Side-chain changes in a minibinder directed at a peptidase C39-like domain

The starting design is a helical minibinder of 63 residues, modelled against a peptidase C39-like domain-containing protein from Bacillota. It rests mainly on the target's surface loops, using its second and third helices and the loop that joins them. All structures and binding outcomes here come from computation, and none has been measured.

Target sequence: MKYINQLEHRDIPYEHNLDHGGVPEEKRNVAAAGCGPSCLCMMVDALTLSTYELTDCLKLSNEVGANREIGTSLKILGPVVAEKFNLNYGETSDLNELKAHLAKGGLAIANSGGGREGYTGVFTHGGHYILVVSADDNEACILDPSYKEGKYEEPGRDGKARAVDGFVYCSLKVLAEDCANRTPSYYLFSRKH

Starting binder sequence: SEEFKKKVEEEMAKAKTFEEAQVAFEKLNKEYLELTGIDRSPLGGLSEDDLETLKYVVKNILS

Co-folded model of the target and the binder:
């Protein structure tokens, strides 16, 4: 399975096609804002026989106006990529719908909002996308494009997620809590047929 | 509204850490959504915590 770690690609520009002001130039790159395109490229690799190059996904994001102030709008880019690769696209915030989708061999990109009053974000403090590859009744298997050693041992995160052999595992409850302040919480992708 | 914009500026000025600014943003965005019907939640967010970037972006998107 293809893995893209966005933190290895600070040298790849990801400039806004909209001027929003306030976002410094050093944050206009894949390392700072590339989680959406990274997850989409990993998803396409997993669900198709195609290779979707990260730079092609960044170009498409800019062309369709999905590259925003603080990251990528998967609400805009997700359905465009799904159509490009002849995939089903859906959105849900219902954990039971997510579980059913994954059980049928679909993938999801989780829209983690993370931190808020009384809650310390596990995958992010302020917003992030992660690829949900599979789940059983209790636990999700995840590719996190911003993984680095120690990420899940930060204060308030300990015991909630673990990295094993390039995958990240957390309970479905933890995943749902991390995404609870975002709508939709999950972007759904699957093969037609 | 001008009153809400001033509230955003005041709350961002009070925040001294990324976590404080994020907590304030989530509250302000909830109010913004109730007032306007528009959800300004970060679209994928920044993968790196940067207090001043968050403050600038919040003030721009909730104004």
């Amino acid at each position: 399975m293809k893995y893209i770690n966005q933190l290895e690609h600070r040298d790849i520009p990801y400039e806004h096609n909209l001027d929003h002001g306030g976002v410094p130039e050093e944050k206009r790159n894949v390392a700072a804002a590339g989680c959406g395109p990274s997850c989409l490229c990993m998803m396409v690799d997993a669900l198709t026989l195609s290779t979707y190059e990260l730079t092609d996904c960044l170009k498409l994001s800019n062309e369709v106006g999905a590259n925003r102030e603080i990251g990528t709008s998967l609400k805009i880019l997700g359905p465009v990529v799904a159509e490009k690769f002849n995939l089903n696209y859906g959105e849900t915030s219902d954990l039971n719908e997510l579980k059913a989708h994954l059980a049928k061999g679909g993938l999801a990109i989780a829209n983690s909002g993370g931190g808020r009053e009384g809650y310390t974000g596990v995958f992010t403090h302020g917003g992030h996308y992660i690829l949900v590859v599979s789940a059983d009744d209790n636990e999700a298997c995840i590719l996190d494009p911003s993984y680095k050693e120690g990420k899940y041992e930060e204060p308030g995160r300990d015991g909630k997620a673990r990295a094993v052999d390039g995958f990240v595992y957390c309970s479905l409850k933890v995943l749902a809590e991390d995404c609870a302040n975002r709508t939709p919480s999950y972007y759904l992708f699957s093969r037609k047929h | 509204s001008e009153e809400f914009k001033k509230k955003v500026e005041e709350e961002m000025a009070k925040a001294k850490t990324f976590e404080e600014a994020q907590v304030a943003f989530e509250k302000l965005n909830k109010e913004y959504l109730e007032l306007t019907g528009i959800d300004r939640s970060p679209l994928g967010g920044l993968s790196e915590d940067d207090l001043e970037t968050l403050k600038y972006v919040v003030k721009n998107i909730l104004s």

The binder's second helix lies against target Gly115 to Glu117, His125 and Gly126, and forms salt bridges with target Glu117 and Arg182. The connecting loop runs along target Arg68 to Ser73 and reaches Ala32, while the third helix covers target Gly22 to Pro24, Glu69 and Ile70. Each change below is made in the binder, on the best design so far, termed the current lead.

1. With Pro42 changed to Tyr, the binder is predicted to perform much like the current lead, the starting design. The loop proline sits against target Ile70 and Arg182, whereas the tyrosine only grazes Arg182. The larger ring brings no evident benefit, and proline stays.

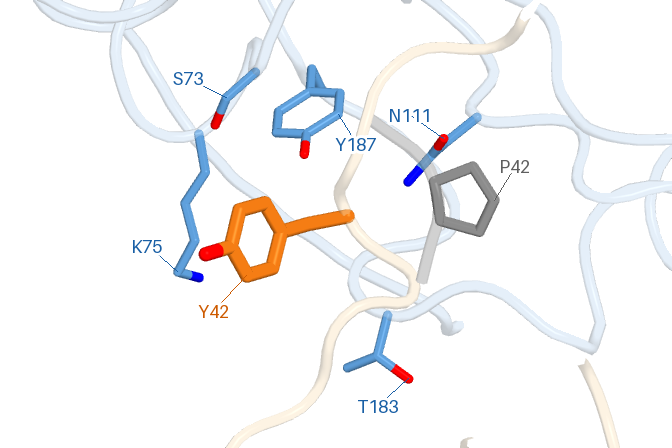
Pro42 to Tyr near target Ser73, Lys75, Asn111, Thr183 and Tyr187, with the old binder laid onto the new pose, the old side chain gray, the new one orange and target residues blue. Only one of the repeated predictions is pictured each time, with dashes for its possible hydrogen bonds; only those that persist from model to model count as bonds in the text.

2. Predicted binding by the variant carrying Gln22 to Arg and Ser41 to Lys trails that of the current lead. Gln22, in the second helix, lies against target Gly115, His125 and Gly126, and loop residue Ser41 against target Arg182. The variant cannot be placed reliably. Added positive charge near Arg182 may be unfavorable, but the two changes cannot be separated, and neither is kept.

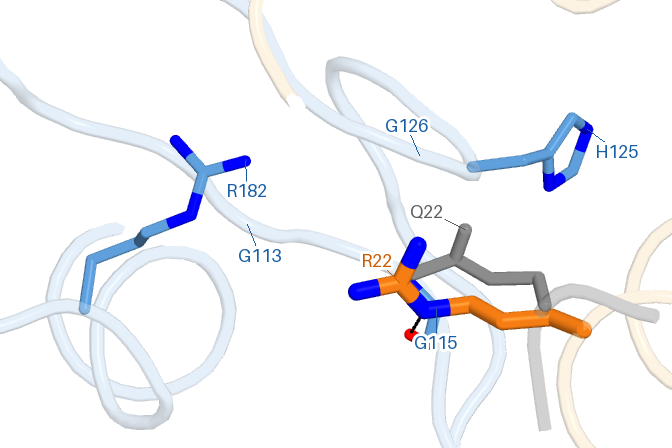
Gln22 to Arg, with target Gly113, Gly115, His125, Gly126 and Arg182.

3. For Phe18 to Tyr, the computed verdict is a loss. The phenylalanine, in the second helix, rests on target His125 and Gly126, and its replacement leaves the binding pose uncertain. The added hydroxyl may be hard to accommodate there, so Phe18 remains.

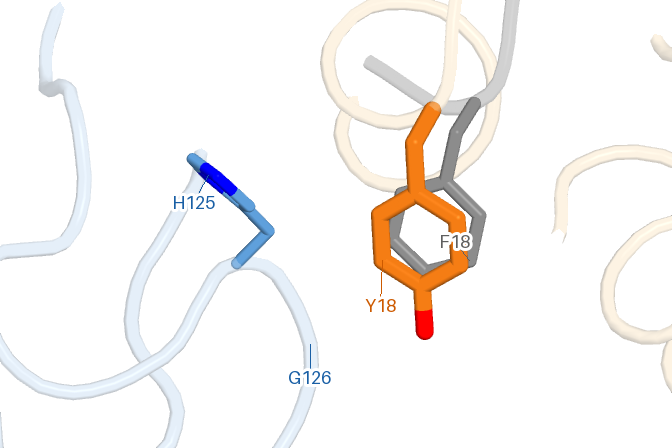
Phe18 to Tyr beside target His125 and Gly126.

4. Introducing Leu43 to Met and Ser47 to Gln improves predicted binding. Leu43 touches target Arg68 and Ser73; the flexible methionine also reaches Gly71, Thr72 and Tyr129, and its backbone hydrogen bond moves from Thr72 to Ile70. Further along the loop, Gln47 keeps the serine's backbone bond to target Ala32, lies against that residue, and trades a hydrogen bond with target Gln6 for one with His128. Either change could be responsible, and both pass into the new lead.

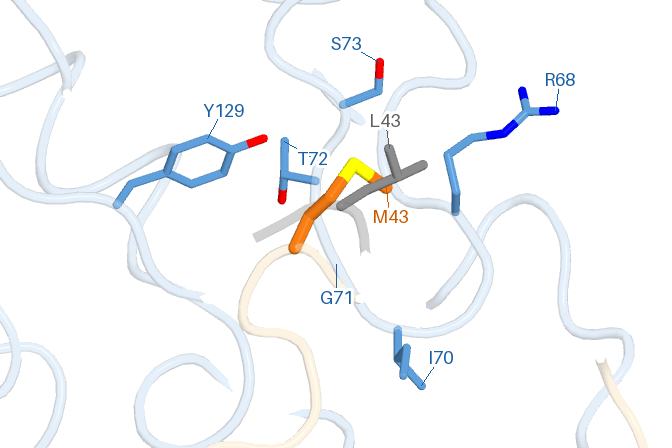
Leu43 to Met among target Arg68, Ile70, Gly71, Thr72, Ser73 and Tyr129.

5. With Glu48 changed to Leu, the binder is predicted to fall far short of the current lead. The loop glutamate forms salt bridges with target Arg10 and Lys27, which a neutral leucine cannot do, and no dependable pose emerges. The lost charge pairing is a likely cause, and the change is discarded.

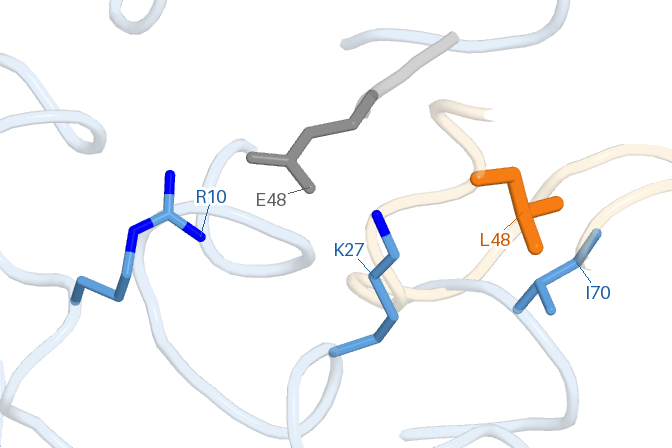
Glu48 to Leu, laid onto the earlier design's pose, with target Arg10, Lys27 and Ile70.

6. Modelled binding by the Gln47 to Phe variant is weaker than that of the current lead. The ring meets target Val23, but this position gives up its hydrogen bonds to target Ala32 and His128, and binder Glu48 loses its salt bridge to target Arg10. New backbone bonds form nearby, apparently without making up the difference. Glutamine is retained.

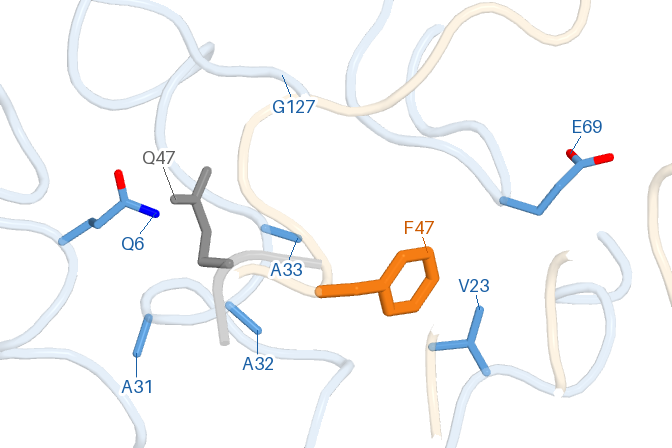
Gln47 to Phe, with target Gln6, Val23, Ala31, Ala32, Ala33, Glu69 and Gly127.

7. For Pro42 to Tyr, now alongside Met43 and Gln47, the computed verdict is neutral. Proline here touches target Ile70 and Gly126 and makes a backbone hydrogen bond to Arg182. With tyrosine the pose shifts, and the residue instead meets target Ser73 and bonds through its backbone to Tyr129. Contacts gained by the second helix may offset those lost by binder Arg40 and Met43. The lead is unchanged.

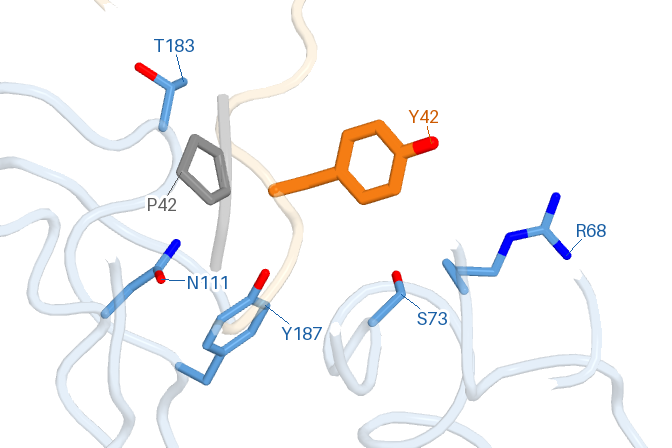
Pro42 to Tyr, with the old binder laid onto the new pose, near target Arg68, Ser73, Asn111, Thr183 and Tyr187.

8. Combining Phe25 to Lys with Glu48 to Ala brings a large decline in predicted binding. Phe25, in the second helix, makes a nonpolar contact with target Ile70, and Glu48 pairs with target Arg10 and Lys27. The variant has no trustworthy pose and is set aside. The result agrees with variant 5, although placing a charge beside Ile70 could also contribute.

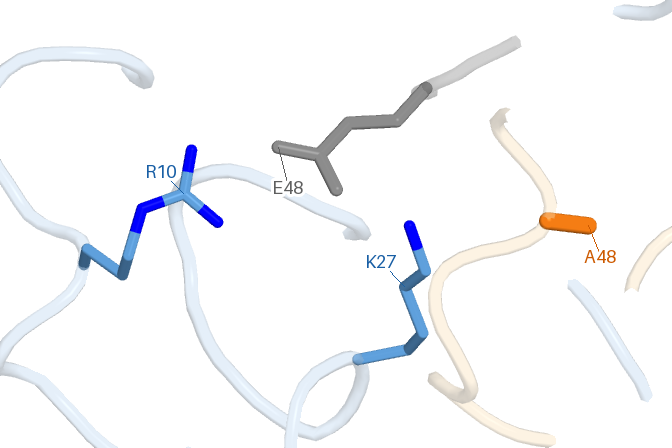
Glu48 to Ala, laid onto the earlier design's pose, with target Arg10 and Lys27.

9. With Gly45 changed to Phe, the binder is predicted to outperform the current lead by a wide margin. The loop glycine offers only a backbone hydrogen bond to target Ile70. Phenylalanine forgoes that bond and sets its ring against target Val23 and Ile70, while binder Leu46 gains a backbone bond to target Ala32. The ring probably covers a hydrophobic patch that glycine leaves unfilled. This variant becomes the lead.

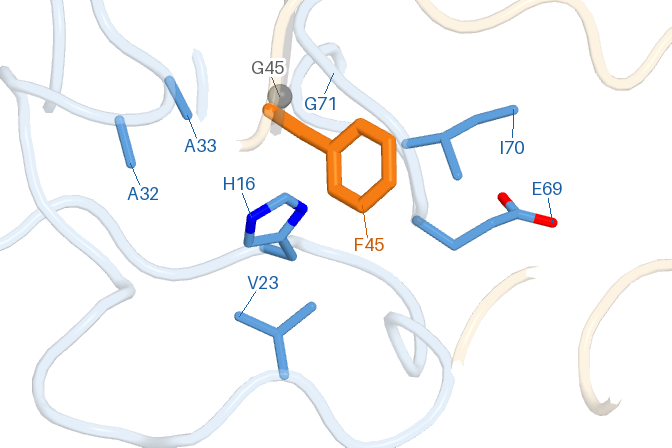
Gly45 to Phe among target His16, Val23, Ala32, Ala33, Glu69, Ile70 and Gly71.

10. Predicted binding by the variant with Gln22 to His and Lys27 to Glu, both in the second helix, falls below that of the current lead. Histidine preserves the contacts with target His125 and Gly126. Binder Lys27, however, forms a salt bridge with target Glu117, which the glutamate scarcely reaches. Charge reversal is the more plausible cause, though it is not tested alone, and both changes are dropped.

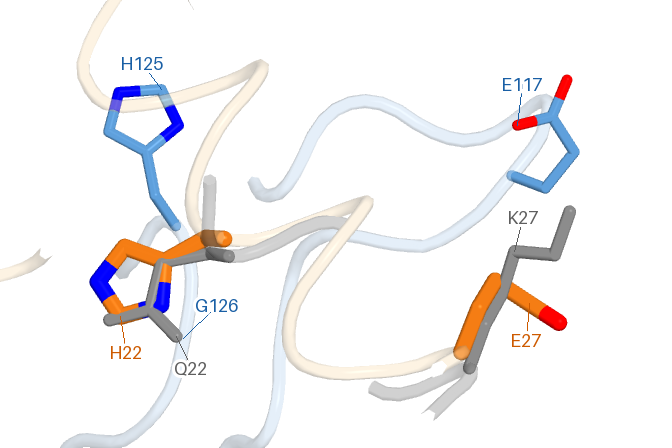
Gln22 to His and Lys27 to Glu, with target Glu117, His125 and Gly126.

11. For Asn60 to His, the computed verdict is a heavy loss. This third-helix asparagine hydrogen-bonds to the backbone of target Gly21. Histidine merely rests against target Gly22, and binder Val57 loses contact with Gly21 as well. The small amide seems better shaped for this exposed backbone, and it stays.

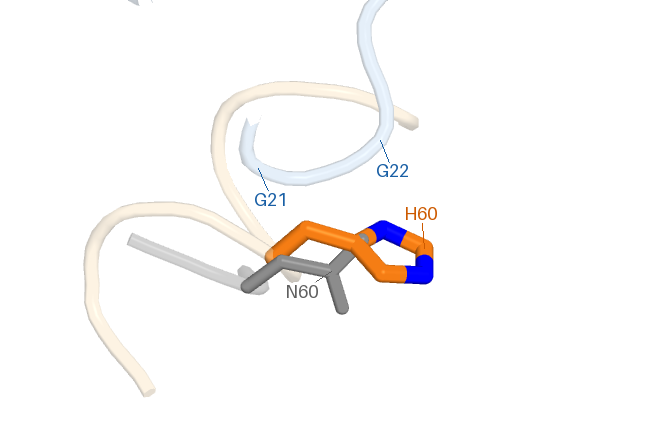
Asn60 to His beside target Gly21 and Gly22.

12. Changing Asp50 to Trp sharply lowers predicted binding. The loop aspartate forms a salt bridge with target Lys27; tryptophan touches that lysine and target Ala32 but carries no charge. Binder Asn60 and Glu19 also lose their hydrogen bonds to target Gly21 and Thr120. Lost charge pairing and added bulk may both matter, and Asp50 is kept.

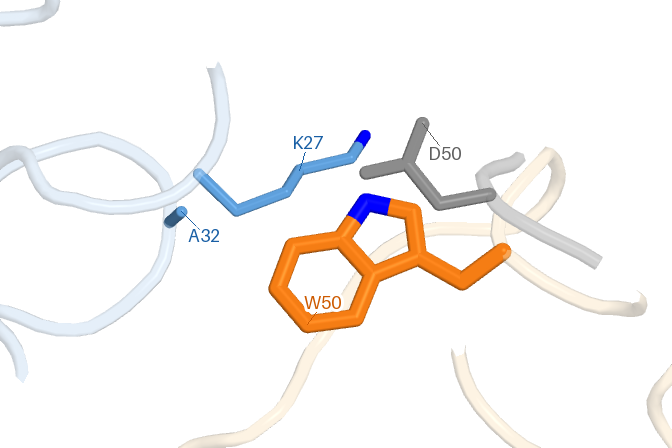
Asp50 to Trp against target Lys27 and Ala32.

13. With Val23 changed to Asp and Phe45 to Leu, the binder is predicted to do far worse than the current lead. Binder Val23, in the second helix, lies against target Arg116 and Glu117, where aspartate could be repelled by the glutamate. Leucine offers less surface than phenylalanine to target Val23 and Ile70. The model finds no convincing placement, so the cause is unresolved, and neither change survives.

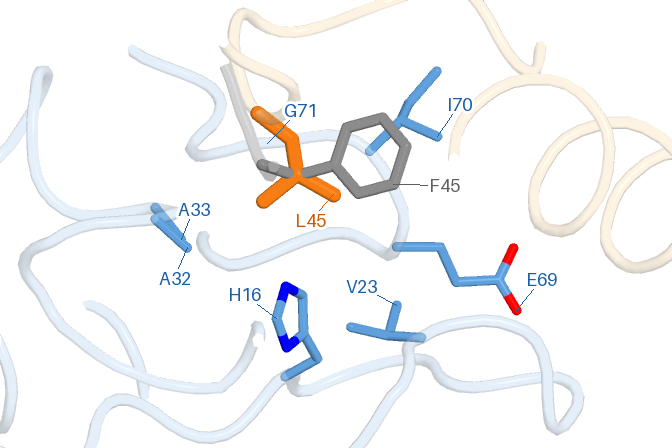
Phe45 to Leu, with target His16, Val23, Ala32, Ala33, Glu69, Ile70 and Gly71.

14. Modelled binding by the Arg40 to Glu variant lags far behind that of the current lead. The loop arginine's salt bridge with target Glu69 gives way to a marginal contact with target Ser73, and binder Glu19 and Leu46 also lose hydrogen bonds. An acid is probably ill suited to a position whose partner is itself acidic, and arginine remains.

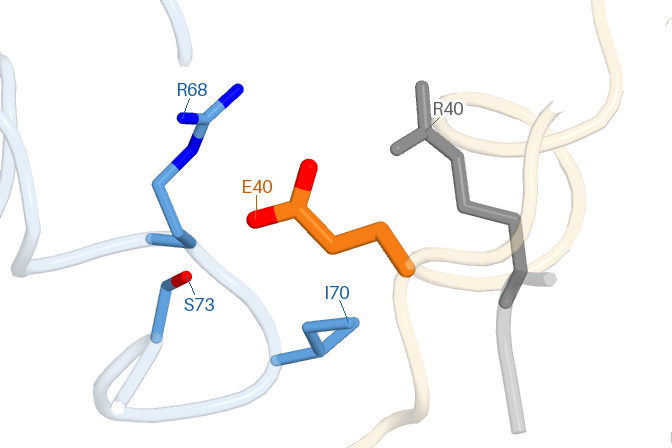
Arg40 to Glu, with the old binder laid onto the new pose, near target Arg68, Ile70 and Ser73.

15. For Ser41 to Ala, the computed verdict is a large loss. Both residues lie against target Arg182, and binder Glu48 even regains a salt bridge with target Lys27, so the contacts do not explain the result. The hydroxyl might help to shape the binder's loop. Serine is retained.

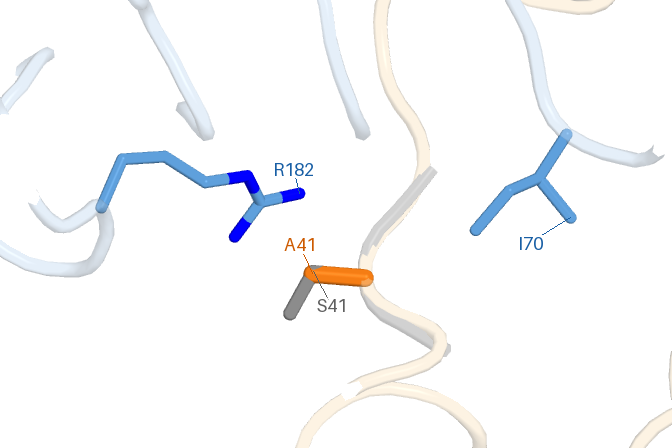
Ser41 to Ala, with target Ile70 and Arg182.

16. Introducing Phe18 to Leu and Phe45 to Gln produces a steep fall in predicted binding. In the current lead, Phe18 only brushes target His125, while Phe45 covers target Val23 and Ile70. The variant's pose is uncertain. A polar amide would be a poor match for that hydrophobic pair, though the change at position 18 may share responsibility. Neither is adopted.

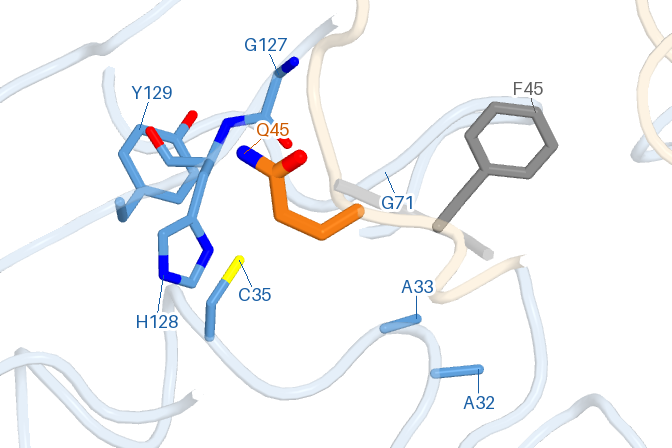
Phe45 to Gln, laid onto the earlier design's pose, with target Ala32, Ala33, Cys35, Gly71, Gly127, His128 and Tyr129.

The best design overall is variant 9, which carries Leu43 to Met, Gly45 to Phe and Ser47 to Gln. It is predicted to bind far better than the starting design, and its interface is modelled with confidence.

Final binder sequence: SEEFKKKVEEEMAKAKTFEEAQVAFEKLNKEYLELTGIDRSPMGFLQEDDLETLKYVVKNILS

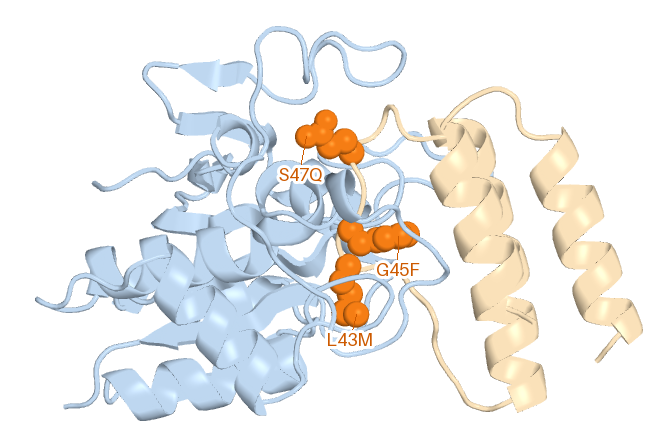
The final complex, with the target pale blue, the binder pale orange and the side chains that differ from the start as orange spheres.

The predictions favor a binder whose connecting loop carries the center of the interface. The clearest preference is for a large hydrophobic side chain, here phenylalanine, at position 45 against target Val23 and Ile70. Met43, along target Arg68 to Ser73, and Gln47, beside target Ala31 and Ala32, are favored as a pair. Position 42 accepts either proline or tyrosine.

Around this center, the predictions favor complementary charges: binder Arg40 facing target Glu69, binder Asp50 facing target Lys27 and, less certainly, binder Lys27 facing target Glu117. Glu48 is also worth keeping, although in the final model it lacks its earlier salt bridges and lies near the like-charged target Glu154. Small polar side chains are preferred at Asn60, which bonds to the backbone of target Gly21, and at Ser41, for reasons that remain unclear. The changes to avoid are reversing or removing these charges, putting bulky aromatics at positions 47 or 50, and adding a hydroxyl to Phe18.